Minibinder design against a Bacteriocin-protection, YdeI or OmpD-Associated protein from unclassified Bacteroidota

Target sequence (possibly a single domain): MKPTKIRFKALLQRFGSKGEKTGWTYFEVSAAEAQQLNPGVKKSFRVKGKIDATPIKMIALIPMGQGNFIMPVKADLRKLLEKKHGMHVDVELQIDKEEFKLDSDFLSCLEEDPAAKKVFYAMPASHHKYYSKWISEAKTEKTKADRIARCLNGFVKGYTFAEILKNRL

Starting binder: MKVDKYLELYKELRESIQNDDDDDDDDDDEDIFSIFLYYVGQHLGDDEAEEFFSAIRRIIEAQ

The predicted pose of the binder on its target:
Amino acid sequence: MKPTKIRFKALLQRFGSKGEKTGWTYFEVSAAEAQQLNPGVKKSFRVKGKIDATPIKMIALIPMGQGNFIMPVKADLRKLLEKKHGMHVDVELQIDKEEFKLDSDFLSCLEEDPAAKKVFYAMPASHHKYYSKWISEAKTEKTKADRIARCLNGFVKGYTFAEILKNRL
Amino acid sequence: MKVDKYLELYKELRESIQNDDDDDDDDDDEDIFSIFLYYVGQHLGDDEAEEFFSAIRRIIEAQ
Repeated sequence: MKPTKIRFKALLQRFGSKGEKTGWTYFEVSAAEAQQLNPGVKKSFRVKGKIDATPIKMIALIPMGQGNFIMPVKADLRKLLEKKHGMHVDVELQIDKEEFKLDSDFLSCLEEDPAAKKVFYAMPASHHKYYSKWISEAKTEKTKADRIARCLNGFVKGYTFAEILKNRL
Repeated sequence: MKVDKYLELYKELRESIQNDDDDDDDDDDEDIFSIFLYYVGQHLGDDEAEEFFSAIRRIIEAQ
């Protein structure tokens, strides 16, 4: 039987020391909690619900071993929650089955750049989601346009995912 | 081994982020790494994910 919602209190934790730029803030979703949400699934899946009073959707839980998952809690969400690592949050989650759609601005730009479009659609579909999600998460139109441009230029130049992301194009 | 591929990608990304304190982009390192973890999670299941995160913890703690 698959529950529609789970509720629990979680501790915000940090992976990595303060000086580690690849560190992140997260909370754990235990194996028992994950089994209630999505029985038998061991790879990343998407959830929706709320953290304290803040609604969330389309957030991926990331496997971390032994059936446990984590949810990253990025800076903009931490600002809305007014919380940091070491503090607790009230969590309500359910599976988010909403269809993933590629970013419309990104798609429009791809249509105007046939060389980039060809490379992009030659990739596996799972890779399409990586770029589109990154583009969609931009906080300003300037950052979004920059992310689109870096993707299109990187595709044409044959850059890897890591090369496109690290700002050295 | 499949995990090694993702560890090499992690090392490349980490080196770029740590060595470029004057990055010209608006600082979005948390977003970049978050997207990378998301994609790792799409490809590595439970045991492979455990191996991956154990390895990156050791890399970070060796500093």

Nothing was measured: all structures and effects on binding are predictions.

Trial 1. F33N in binder helix 2 and E50L in helix 3 were evaluated together, and the result was predicted to bind about as tightly as the starting design. F33 had rested against target T22 and W24, while the smaller, polar asparagine reached only W24. Leucine at 50 still touched target Q66 but could not hydrogen-bond to it as glutamate had. These losses appeared tolerable, and the starting design remained the baseline.

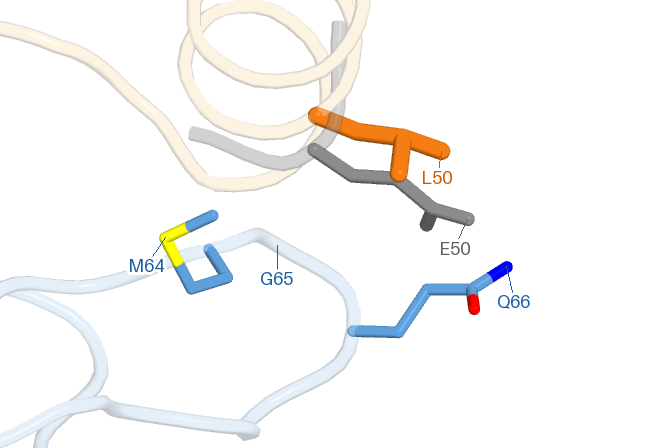
E50L beside target M64, G65 and Q66, with the old side chain gray, the new one orange and target residues blue. These views use one predicted model apiece and draw its polar contacts as dashes; a bond that most other predictions lack is treated as absent in the text.

Trial 2. Carrying D21T, in the loop after helix 1, the binder was expected to attach more firmly. Neither aspartate nor threonine made lasting contact with the target, so local contacts did not explain the gain. The replacement removed a charge from a very acidic stretch, and farther away binder D46 gained a hydrogen bond to the backbone of target G65. D21T entered the baseline.

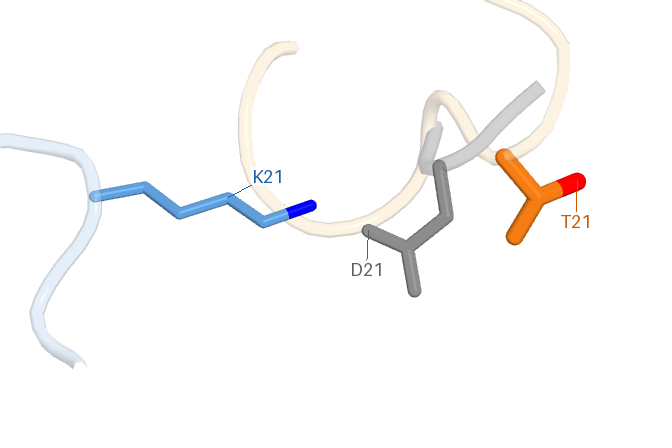
D21T with target K21.

Trial 3. F36K in helix 2 with E50D in helix 3 greatly reduced predicted binding. F36 had grazed target F161, and E50 had lain against G65 and hydrogen-bonded to Q66. The variant could not be placed reliably on the target, so its contacts were unknown. A charge near a hydrophobic surface may have been costly, but the shorter acid at 50 could also have contributed. Neither was kept.

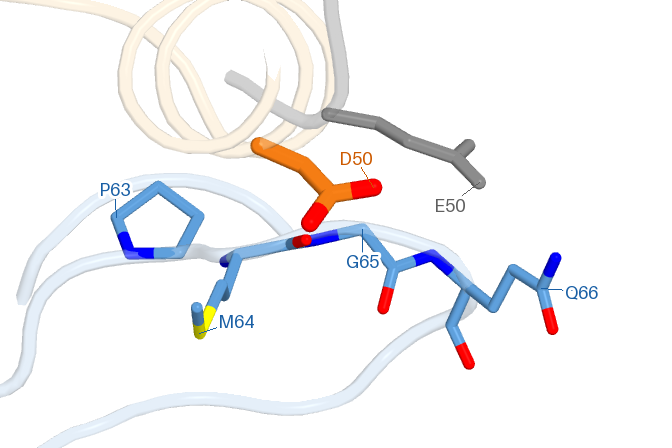
E50D, laid onto the earlier design's pose, with target P63, M64, G65 and Q66.

Trial 4. The variant with F33L and G41S, both in helix 2, was predicted to be affinity-lowering. Leucine preserved the contacts with target T22 and W24, and serine hydrogen-bonded to the backbone of target S44, which glycine had only brushed. However, the binder shifted, losing the salt bridges from its R14 to target E20 and from its D31 to target R147. The new bond may have come at the expense of overall fit, and the pair was dropped.

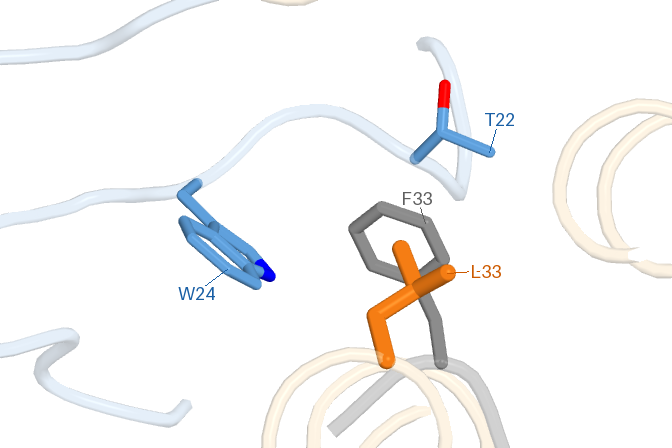
F33L with target T22 and W24.

Trial 5. The H43Q replacement in helix 2 reduced computed affinity. Histidine had hydrogen-bonded to target Y130, whereas glutamine made only glancing contact with target K43. Glutamine can form such bonds too, but its flexible chain may have been a less dependable partner than the rigid ring. H43 stayed.

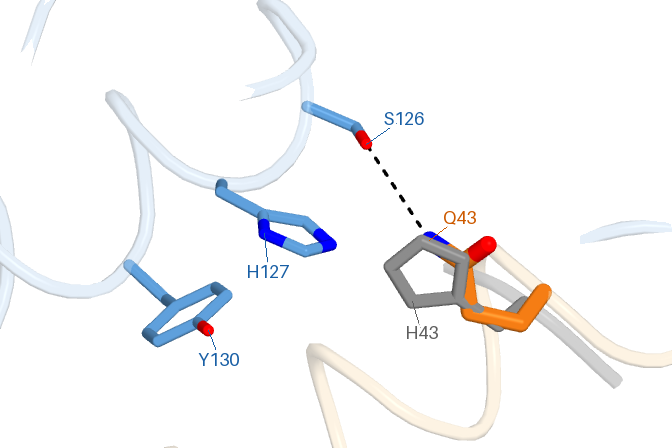
H43Q with target S126, H127 and Y130.

Trial 6. Against the baseline, L13E in helix 1 likely lost on predicted binding, and by a wide margin. Leucine had made only light contact with target K166. Although glutamate might pair with a lysine, no reliable binding arrangement emerged. One possibility was that L13 supported the binder's own hydrophobic packing, which a charge would disturb. Leucine was retained.

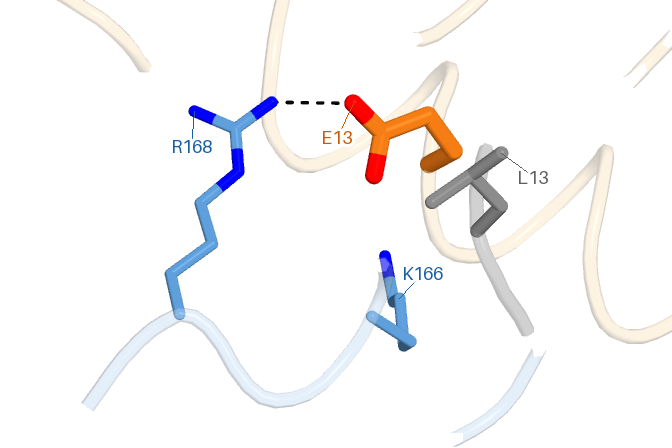
L13E with target K166 and R168.

Trial 7. D28S and Y38N, both in helix 2, gave a binder modelled as looser than the baseline. Serine gave up the salt bridge from D28 to target R147. Y38 had lain against target A60, Y130 and K133, which asparagine only skimmed. Binder D31 also lost its salt bridge to target K74. Weaker charge pairing was a plausible cause, though the replacements were not separated. Both were discarded.

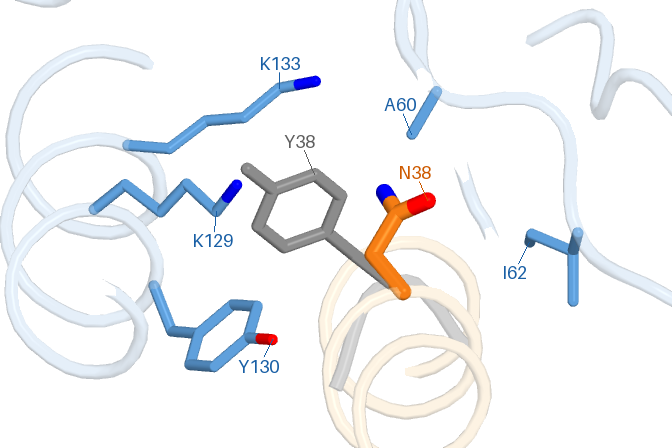
Y38N with target A60, I62, K129, Y130 and K133.

Trial 8. Carrying Y39V in helix 2, the binder was expected to attach with about equal firmness. Valine met target Y130 and F161 just as tyrosine had, suggesting that a smaller nonpolar group could serve this aromatic patch. The baseline kept Y39.

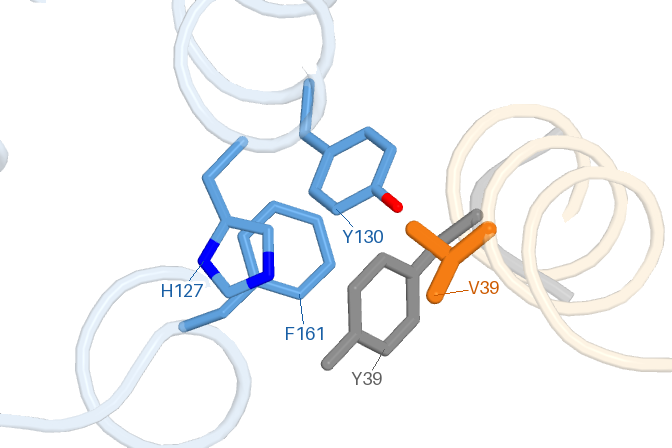
Y39V with target H127, Y130 and F161.

Trial 9. F53M in helix 3 reduced predicted binding. Phenylalanine had spanned target F15, W24, I62 and M64, while methionine reached only W24 and M64. A broad, rigid ring probably covered this hydrophobic surface better than a narrow, flexible chain. F53 stayed.

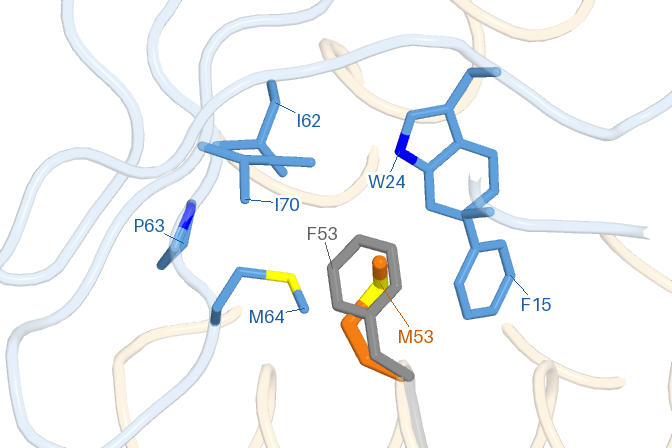
F53M with target F15, W24, I62, P63, M64 and I70.

Trial 10. The variant with D26A and S34I, both in helix 2, was predicted to be affinity-enhancing. Position 26 had no persistent target contact before or after. S34 had touched target K74, and isoleucine extended to P72 as well, a sensible match for the nonpolar proline ring and lysine stem. That packing may have helped, as may alanine's preference for helices, but neither replacement was tried alone. Both joined the baseline.

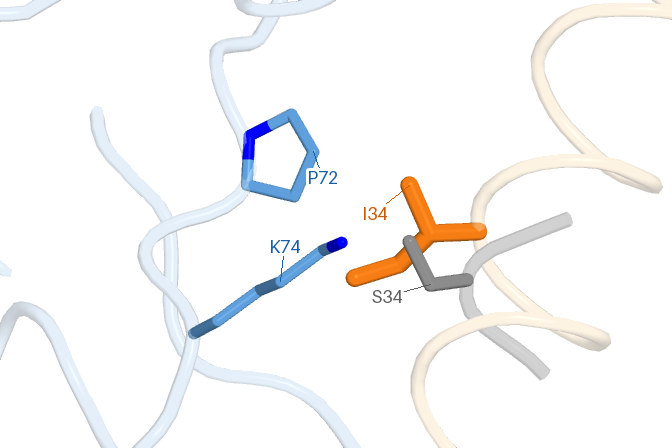
S34I with target P72 and K74.

Trial 11. The Q42K replacement in helix 2 was roughly neutral for computed affinity. Glutamine had rested against target S44, and lysine lay against Y130 instead, apparently exchanging one contact for another of similar value. The baseline was unchanged.

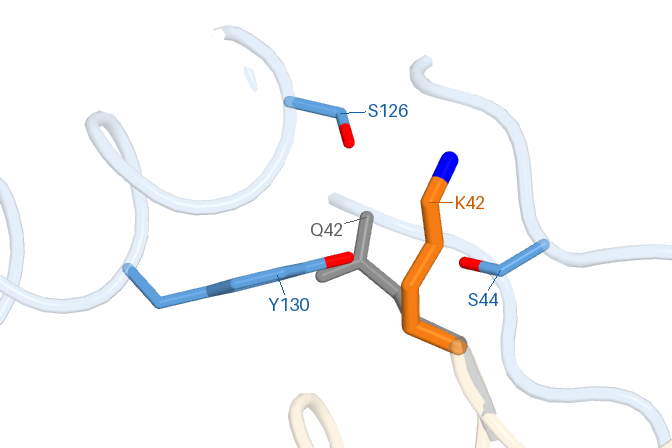
Q42K, with the old binder laid onto the new pose, beside target S44, S126 and Y130.

Trial 12. Against the baseline, Y38S in helix 2 likely tied on predicted binding. Tyrosine had covered target S44, F45, R46 and A60, with a backbone hydrogen bond to S44. Serine instead touched Y130 and made a backbone hydrogen bond there. The large ring therefore seemed dispensable in this setting, which cast some suspicion on D28S in trial 7. Y38 was kept.

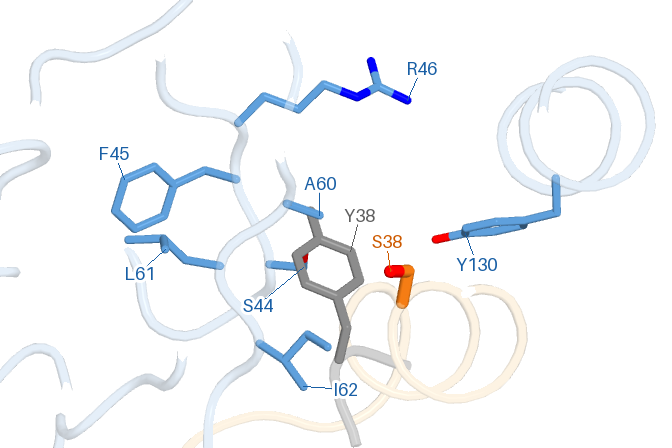
Y38S with target S44, F45, R46, A60, L61, I62 and Y130.

Trial 13. I35A in helix 2 gave a binder modelled as tighter than the baseline. Isoleucine had touched the target in the starting design but no longer did so consistently. Alanine settled against target W134, F161 and L165, while binder I34 gained contact with target W24 and binder Y38 with target P72 and K133. The small methyl group probably let the helix sit closer. I35A was carried forward.

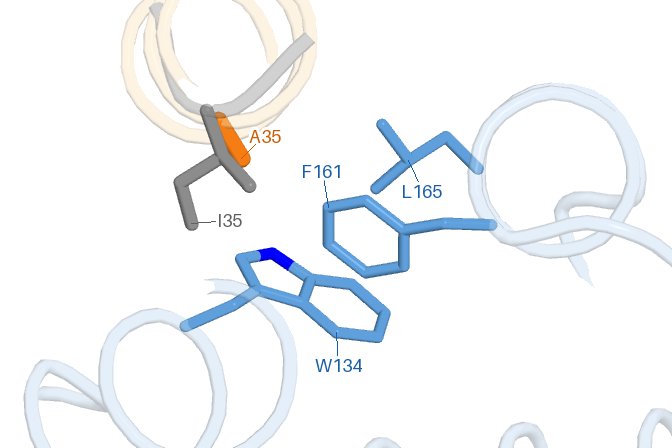
I35A, with the old binder laid onto the new pose, beside target W134, F161 and L165.

Trial 14. Carrying I60V in helix 3, the binder was expected to attach about as firmly as before. The shorter valine kept contact with target F15 and E20 but lost G16, and binder F53 slipped off F15. This end of the interface seemed to tolerate a small trim. I60 stayed.

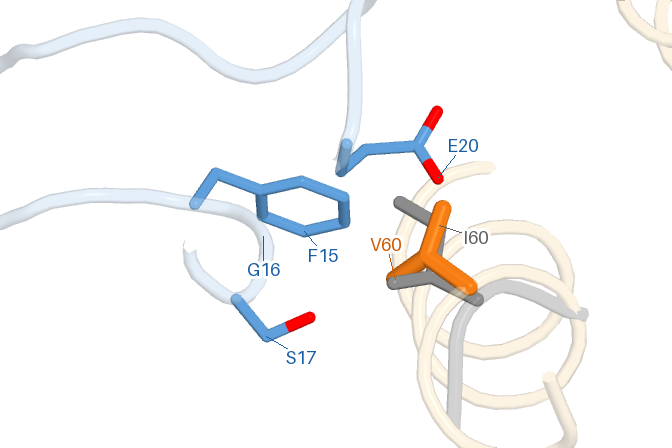
I60V with target F15, G16, S17 and E20.

Trial 15. D31E with H43Q, both in helix 2, sharply reduced predicted binding. The longer glutamate kept the salt bridge to target R147 but traded the one with K74 for K139. Glutamine preserved the hydrogen bond to target Y130 this time, yet lacked histidine's packing against H127 and Y130. H43Q had been unfavorable alone and probably contributed, while the share due to D31E was unknown. Neither was adopted.

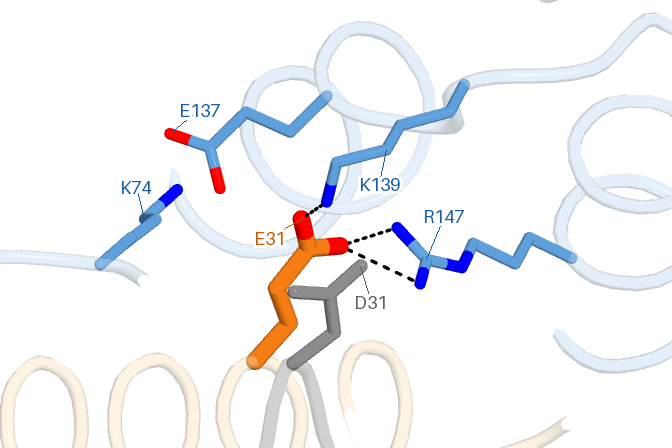
D31E with target K74, E137, K139 and R147.

Trial 16. The variant with F33L and F36L, both in helix 2, was predicted to be strongly affinity-lowering. L33 kept target T22 but lost W24, while L36 touched target A162 as phenylalanine had. Binder L13 also came away from target L165 and K166, and binder A35 from target W134. Removing both rings may have loosened packing across neighboring helices, though their separate effects were unresolved. The pair was dropped.

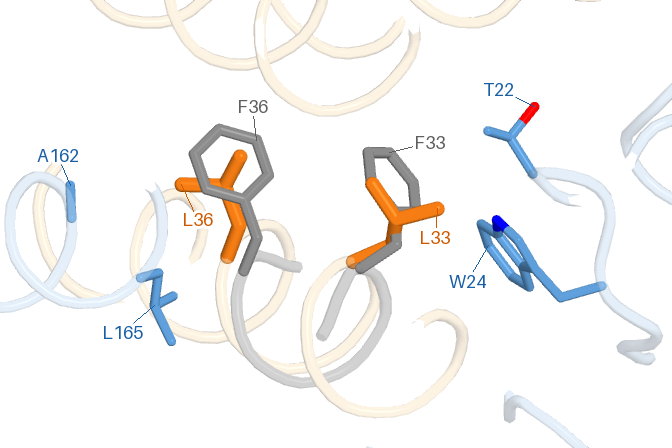
F33L and F36L with target T22, W24, A162 and L165.

The best design was that of trial 13, carrying D21T, D26A, S34I and I35A. It was predicted to bind far better than the starting design, with a confidently modelled interface.

Final binder: MKVDKYLELYKELRESIQNDTDDDDADDDEDIFIAFLYYVGQHLGDDEAEEFFSAIRRIIEAQ

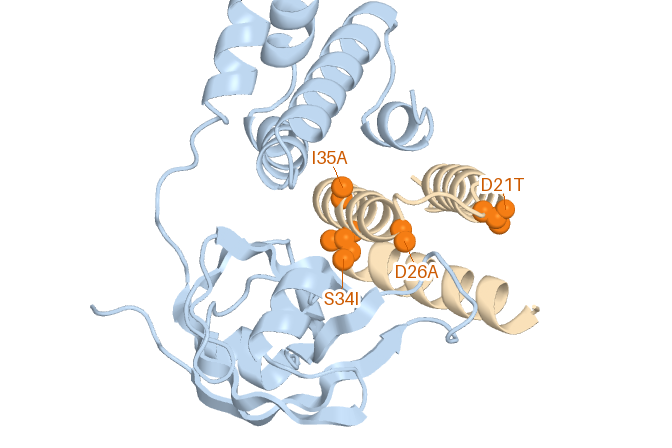
The whole final complex, with the target pale blue, the binder pale orange and side chains that differ from the start as orange spheres.

The predictions favored a binder whose helices 2 and 3 covered the target's hydrophobic surfaces with side chains of fitting size. That meant an aromatic ring at binder position 53 against target F15, W24, I62 and M64, a small alanine at 35 against W134, F161 and L165, and histidine at 43 beside H127 and Y130. Isoleucine at 34 suited target W24, P72 and K74, although it arrived together with D26A.

Around this packing, binder D28, E30 and D31 paired with target K74, R78 and R147, and binder D46 hydrogen-bonded to the target's G65–G67 loop. The predictions favored keeping these acids, while binder positions 21 and 26, which made no steady contact, could do without theirs. Positions 38, 39, 42 and 60 tolerated the single replacements tried. The replacements to avoid were L13E, H43Q and F53M and, on evidence from pairs only, F36K with E50D, D28S with Y38N, D31E with H43Q, and F33L with either G41S or F36L.